Mutational analysis of a minibinder against a DUF2017 domain-containing protein

The target was a DUF2017 domain-containing protein from Opitutae, and the sequence used may represent a single domain of it. The site lay across helices near the two ends of the chain and their adjoining loops, and it presented both nonpolar and charged side chains.

Target sequence: MIEFQLNVDARLLQSLLPEIEKTFAQSYKNKRHLFKCPITDDEDLIHAWEQGLADDSLEDRLALAKIFKSPKFKYGYVELEESDAEAALRSLTELRLSLRENALSEVRDSELESGNLSLSRRQSSVKVAYFTYLILAEIQESLLASE

Starting design, a 68-residue minibinder: MSEEFRRFLRIAKAFFANLEKNGPVAPLTEEQAKELKEEYEEMAEEWMEEYGEEFGEEIEELLKVLKK

A model of the two together, with the target as the first chain:
């Protein structure tokens, strides 16, 4: 059991959930593209392959969701099983990479790390993705600091 | 489009309210967070002039958070 402090307002996280869910869908789509089934003529094997990718993605998503559903989250405290902590870290990494590859693809790495003024002049969708990226980074750092 | 901008304004308000309450989020330093906050204040003033008829309430709420 891991217990850590997370100083992210619950209302902010709730407002970002649609973007997080969208980012998971994009991440899964990228996995299907990059890890396309090598078998093309066996429908049962193709289905089993794709089901395996979907199951792995769901496991990581569920572990991250346990952080958001922690009973003491509104007081800034999270309790998490150690096995769930590794899955949650994978989710956070996948989400941040997916954001970089999609909504933030035209944003330089230096801008992502600094809050550069050019990002603030971009489209609303890019700004929302940037807020999401920062909050996911905060969650990830808080979880890593507890280990 | 108009609902997308309204949603963005609500998220921005929540983000900067969190920044004020909890301090900078990774990877931002306090100086970088201050610069970001100042940029959004400038943009919100411009949005009030351009979009104030439709989004004035949301923009004013954002400005209140930014000016703390």
């Amino acid at each position: 059991m891991i217990e850590f402090q997370l100083n992210v307002d619950a209302r902010l996280l709730q407002s970002l959930l649609p973007e997080i869910e969208k980012t998971f869908a994009q991440s899964y789509k990228n996995k299907r593209h990059l890890f396309k089934c090598p078998i093309t003529d066996d429908e049962d094997l193709i289905h089993a392959w794709e089901q395996g990718l979907a199951d792995d993605s769901l496991e990581d998503r569920l572990a991250l969701a346990k952080i958001f559903k922690s009973p003491k989250f509104k007081y800034g405290y999270v309790e998490l099983e150690e096995s769930d902590a590794e899955a949650a870290l994978r989710s956070l990494t996948e989400l941040r990479l997916s954001l970089r590859e999609n909504a933030l693809s035209e944003v330089r790495d230096s801008e992502l790390e600094s809050g550069n003024l050019s990002l603030s002049r971009r489209q609303s969708s890019v700004k929302v993705a940037y807020f999401t990226y920062l909050i996911l980074a905060e969650i990830q750092e808080s979880l890593l600091a507890s280990e | 489009m108009s609902e997308e901008f309204r949603r963005f304004l609500r998220i921005a308000k929540a983000f900067f309210a969190n920044l004020e309450k909890n301090g900078p989020v990774a990877p931002l330093t306090e100086e970088q967070a201050k610069e970001l906050k100042e940029e959004y204040e400038e943009m919100a003033e411009e949005w009030m002039e351009e979009y104030g008829e439709e989004f004035g309430e949301e923009i004013e709420e954002l400005l209140k958070v930014l000016k703390k």

All structures were computed, and every statement about binding is a prediction drawn from a modelled interface, with nothing measured. Each variant was built from and compared with the reference, meaning the best design up to that point. All mutations were in the binder.

V25P changed a valine in the loop after the binder's first helix, where it lay against target L134 and E138. The mutation likely favored complex formation, and this variant became the reference. Proline kept both contacts and also reached target I135, although binder I11 lost target F131 and binder P27 lost target E113. The ring may have stiffened the loop in a suitable shape while keeping a compact nonpolar surface against the target helix.

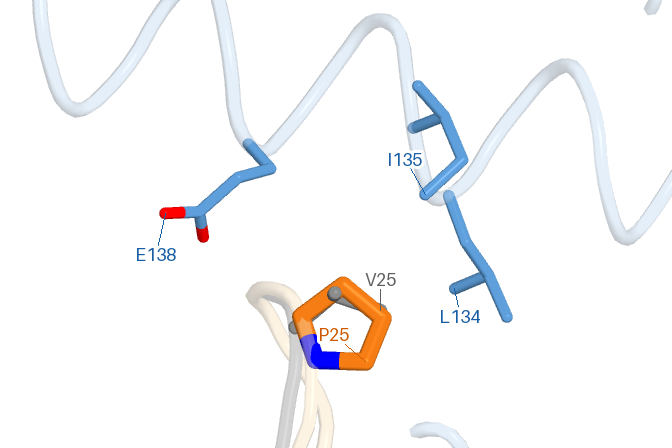
V25P is shown with target L134, I135 and E138; in the close-ups, the old side chain is gray, the new one orange and the target's residues blue. The close-ups each come from a single predicted structure, whose polar contacts are dashed; some don't hold up in repeat predictions, and the text doesn't count them.

Y40D replaced a tyrosine in the second helix that rested on target K127 and F131. Predicted binding suffered severely, and the reference was retained. The variant could not be placed reliably on the target, so its contacts were unknown. Aspartate might be expected to pair with a lysine, but a short, charged side chain probably made a poor neighbor for the ring of target F131.

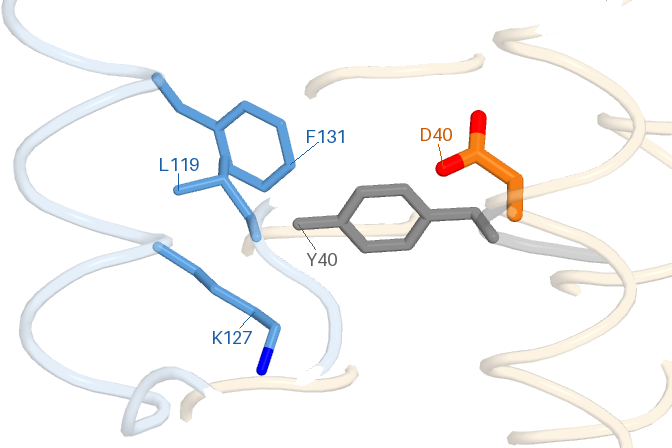
Y40D, laid onto the earlier design's pose, is shown with target L119, K127 and F131.

A14V, F15N, N18L and N22F were introduced together in the first helix. Binder A14 had touched target L12, and F15 had touched target L12, F131 and L134. Binder N18 had contacted target D9 and L12 and hydrogen-bonded to the D9 backbone, while N22 had bonded to the backbone of target N7. In silico, the combination lowered affinity greatly, and it was discarded. No dependable bound structure emerged. Removing an aromatic group from a nonpolar patch and removing the hydrogen-bonding amides were both plausible causes, but their effects could not be separated.

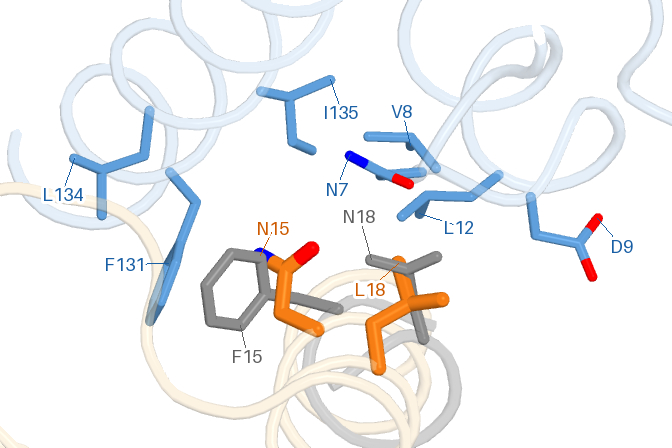
F15N and N18L are shown with target N7, V8, D9, L12, F131, L134 and I135.

Y40H substituted the tyrosine that contacted target K127 and F131. As far as predicted binding went, the mutation was about neutral, and the reference stood. Histidine touched target L119 in place of the former partners, and binder A12 lost target F131. The tyrosine's particular contacts therefore appeared to be replaceable, at least by a side chain that is usually uncharged.

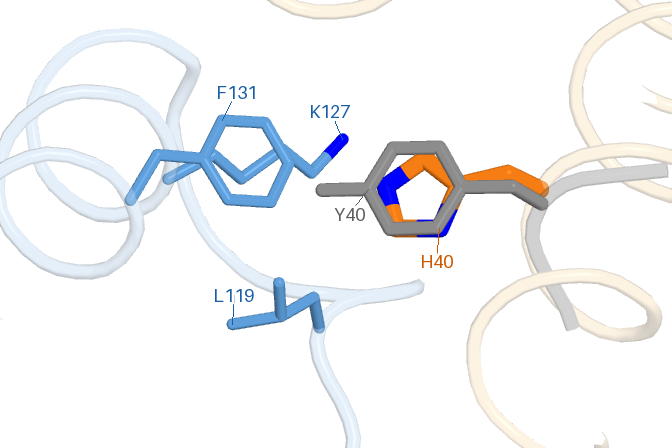
Y40H is shown with target L119, K127 and F131.

A12V enlarged a first-helix alanine that sat against target F131. The mutation likely disfavored complex formation and was not kept. Valine still touched F131, but contacts shifted elsewhere. Binder I11 gained target S15, L28 gained target G115 and Q32 formed a hydrogen bond to target N116, whereas A26 lost target E141. The branched side chain may have nudged the binder out of its preferred seating, and valine also suits a helix less well than alanine.

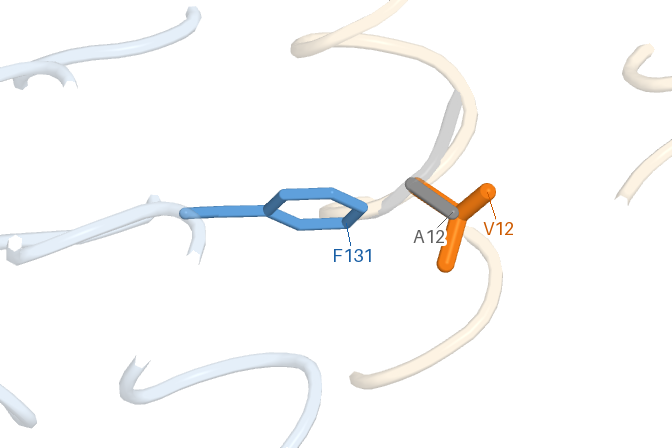
A12V is shown with target F131.

F15R altered the phenylalanine lying among target L12, F131 and L134. Modelled binding suffered heavily, so the reference did not change. The calculation gave no trustworthy arrangement of the complex. Arginine would have brought a positive charge into a nonpolar patch where the different target helices met, probably paying to shed water without recovering the fit of the aromatic ring.

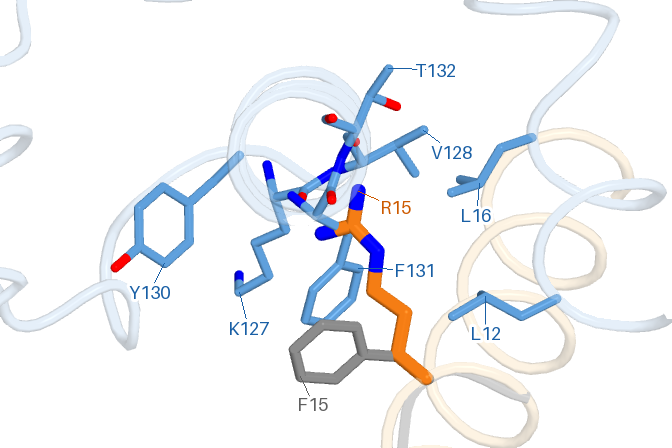
F15R, laid onto the earlier design's pose, is shown with target L12, L16, K127, V128, Y130, F131 and T132.

Y40F removed the hydroxyl from the tyrosine beside target K127 and F131. In silico, this did not appreciably alter affinity, and the tyrosine was retained. Phenylalanine kept both partners and added target L119, which binder E39 also reached, while binder A12 lost target F131. The hydroxyl seemed to contribute little, and the added contacts brought no clear advantage.

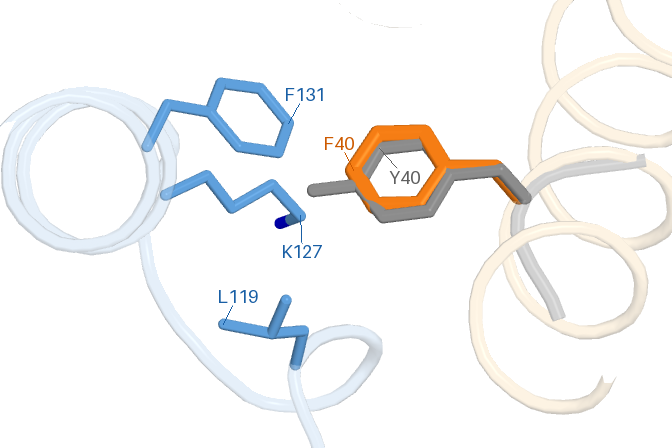
Y40F is shown with target L119, K127 and F131.

I11S replaced a first-helix isoleucine that leaned on target V128. For predicted binding, the mutation was strongly detrimental, and it was dropped. The model could not settle on a bound position. Serine is small and polar, so it probably left the nonpolar surface around target V128 uncovered, and it may also have weakened the binder's helix.

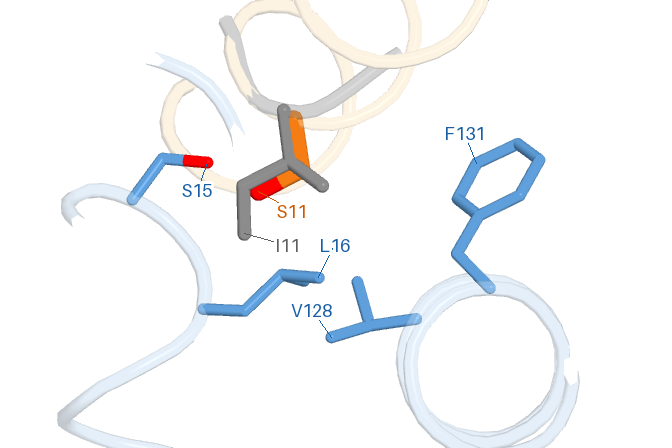
I11S, laid onto the earlier design's pose, is shown with target S15, L16, V128 and F131.

N22E changed the asparagine at the end of the first helix, which touched target N7 and hydrogen-bonded to its backbone. The mutation likely disfavored complex formation by a wide margin and was not adopted. Glutamate remained in contact with N7, but the hydrogen bond was gone. An asparagine amide can donate a hydrogen bond, whereas a charged carboxylate can only accept one, which may explain the loss. Negative charge near target D9 could have added to the cost.

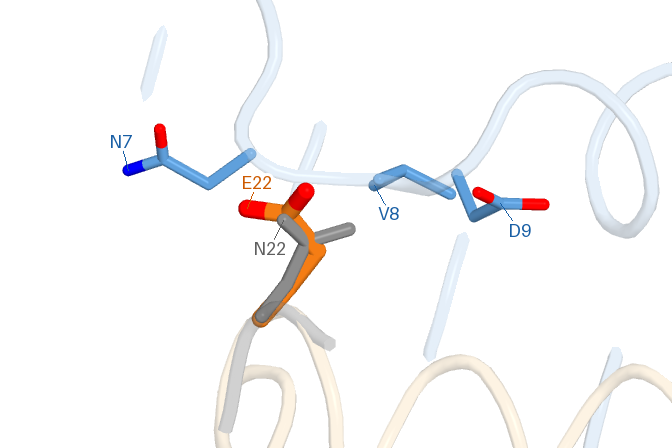
N22E is shown with target N7, V8 and D9.

F5I, R7E, E39W and Y40R were tested as a group. Binder F5 had only grazed target S124, and R7 had grazed target S15 and P18. Binder E39 had lain against target S120, and Y40 against target K127 and F131. Predicted binding suffered greatly, and none of the mutations was carried forward. No credible complex was obtained. Arginine may have been repelled by target K127, or tryptophan may have crowded the loop around target S120, but no single mutation could be blamed.

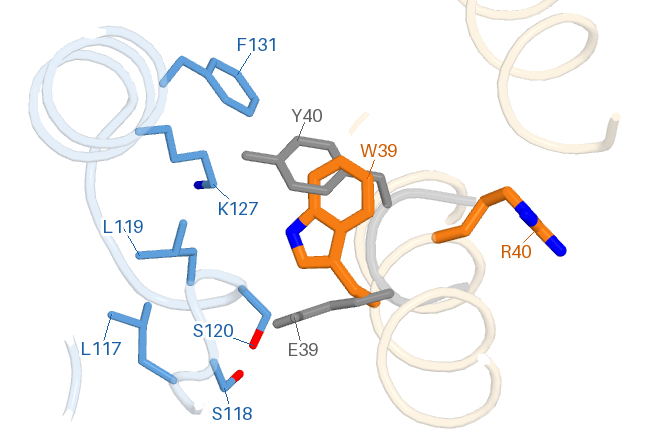
E39W and Y40R, laid onto the earlier design's pose, are shown with target L117, S118, L119, S120, K127 and F131.

Y40M exchanged the tyrosine against target K127 and F131 for a flexible, nonpolar side chain. In silico, the mutation raised affinity, and the variant, which also carried V25P, became the reference. Methionine itself only brushed target L119 and F131. Elsewhere, binder F15 gained target I135, P27 moved from target L134 to E113, and L28 gained target S114, while A12 lost target F131 and P25 lost target I135. The contacts did not clearly explain the gain. A slimmer, uncharged side chain may have let the rest of the binder settle more favorably.

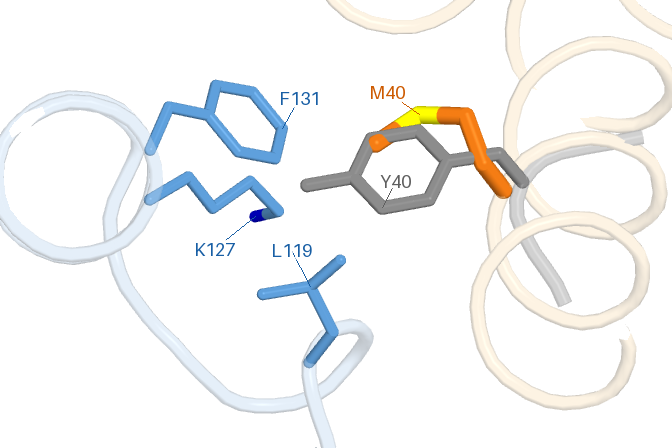
Y40M is shown with target L119, K127 and F131.

P25M replaced the loop proline, which in this reference touched target L134. With respect to predicted binding, the mutation was detrimental, and proline stayed. Methionine contacted target I135 and E138 but not L134, and binder F15 lost target I135. The longer side chain may have competed with F15 for that surface. Since proline had also outperformed valine, a constrained backbone probably mattered here as well.

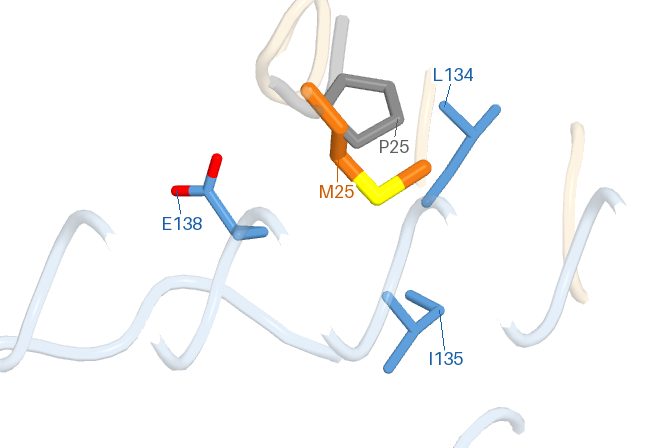
P25M is shown with target L134, I135 and E138.

I11M, P27R, L36A and M43N were combined in one variant. Binder I11 had touched target V128, P27 target E113, L36 target L119, and M43 target L119, S120 and K127. The set likely disfavored complex formation to a large degree and was set aside. Binder M11 reached target L16, V128 and F131. Binder R27 touched target L134 and A137 and formed a salt bridge with target E113, but it also lay close to the like charge of target R96. Binder A36 made no lasting contact, and N43 kept only target S120.

In the same variant, binder Q32 gained a hydrogen bond to the backbone of target S114, and E39 gained one to target S118. Binder F16, P25 and L28 lost target F131, L134 and S114, respectively. Charge repulsion and the uncovering of target L119 may have outweighed the new polar bonds, although no mutation was isolated.

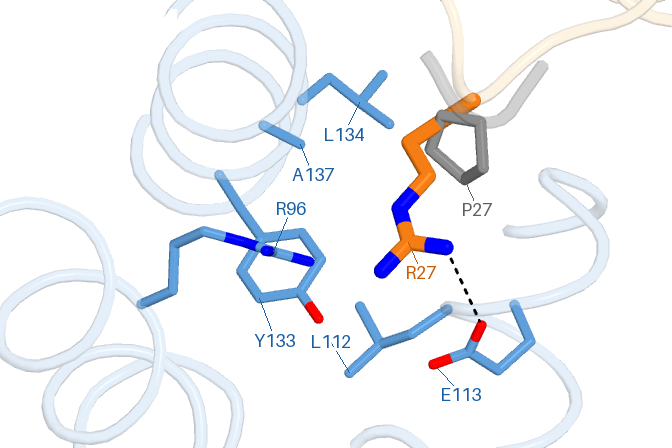
P27R is shown with target R96, L112, E113, Y133, L134 and A137.

R7H changed a first-helix arginine that had only marginal contact with target V128. Computed binding was essentially unaffected, and arginine was retained. Histidine was similarly marginal. Binder E4 gained contact with target S124 and a hydrogen bond to the backbone of target S125, and binder F8 reached target F131, without a net benefit. Position 7 appeared to be peripheral to the interface.

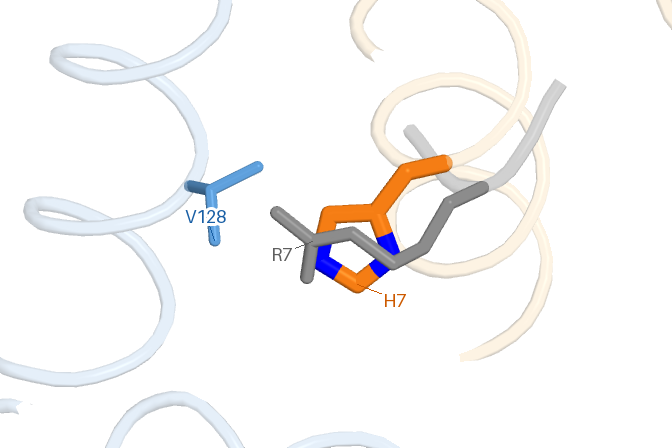
R7H is shown with target V128.

N18Y replaced the asparagine that touched target D9 and L12 and hydrogen-bonded to the D9 backbone. In silico, affinity fell sharply, and the reference was unchanged. Tyrosine lay against target V8, L12 and I135, and binder I11 gained target S15. However, the bond to D9 disappeared, as did the salt bridge from binder K21 to target D9 and all contact between binder N22 and target N7. The bulky ring probably displaced this end of the helix from the target loop, and the extra nonpolar contact did not compensate.

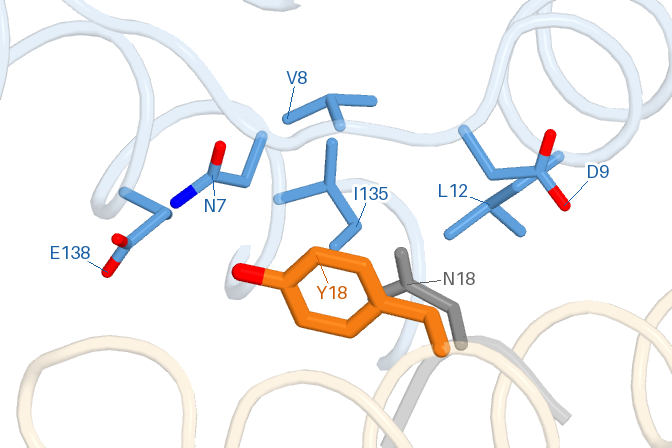
N18Y is shown with target N7, V8, D9, L12, I135 and E138.

K13A, A14L, T29S and G52P were made together. Binder A14 had touched target L12, whereas K13, T29 and G52 had no persistent target contact. As far as predicted binding went, the combination was beneficial, and it became the reference. Binder L14 contacted target R11 as well as L12, and the other mutated residues still made no stable contact. Binder F8 and A12 gained target F131, while the salt bridge between binder K21 and target D9 was lost. Wider nonpolar coverage by leucine was a plausible contributor, but the other mutations could have acted through the binder's fold, so the gain belonged to the set.

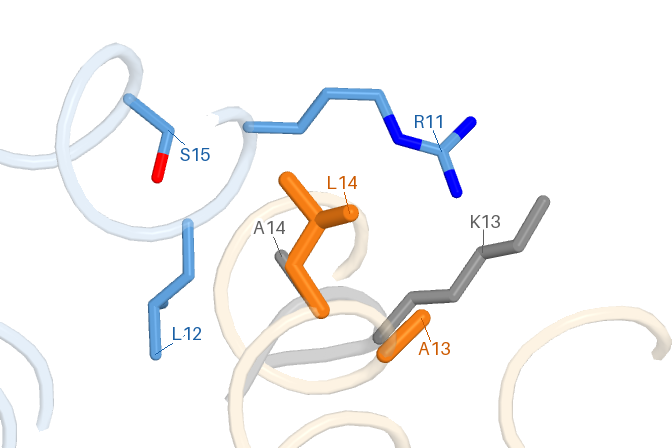
A14L and K13A are shown with target R11, L12 and S15.

This variant was the best design overall, carrying K13A, A14L, V25P, T29S, Y40M and G52P. Its interface was modelled with confidence, and its predicted binding was far better than that of the starting design.

Final design: MSEEFRRFLRIAALFFANLEKNGPPAPLSEEQAKELKEEMEEMAEEWMEEYPEEFGEEIEELLKVLKK

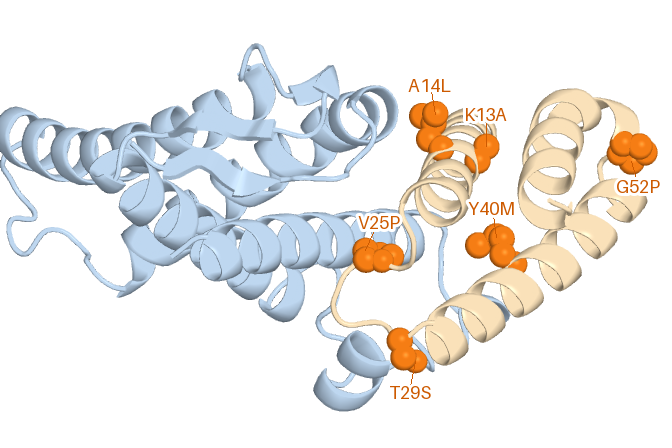
The whole final complex is shown with the target in pale blue, the binder in pale orange and the side chains that differ from the start as orange spheres.

Taken together, the predictions favored a nonpolar face on the binder's first helix, with F8, I11, A12, F15 and F16 covering target L12, V128, F131, L134 and I135. They favored a sizeable hydrophobic residue at binder position 11, a small one at 12 and phenylalanine at 15, with leucine at 14 supported only as part of a group. At 18 and 22 they favored asparagines that hydrogen-bonded to the backbones of target D9 and N7, whereas the salt bridge from binder K21 appeared dispensable. Proline was preferred at 25, against target L134. Position 40 accepted several uncharged side chains, with methionine best, and binder L36 and M43 covered target L119, although neither was tested alone.

The predictions disfavored charge at binder positions 15 and 40, a small polar residue at 11, a branched one at 12, a long flexible one at 25, and replacement of either hydrogen-bonding asparagine. They gave little reason to add contacts at the expense of the nonpolar core or the backbone hydrogen bonds.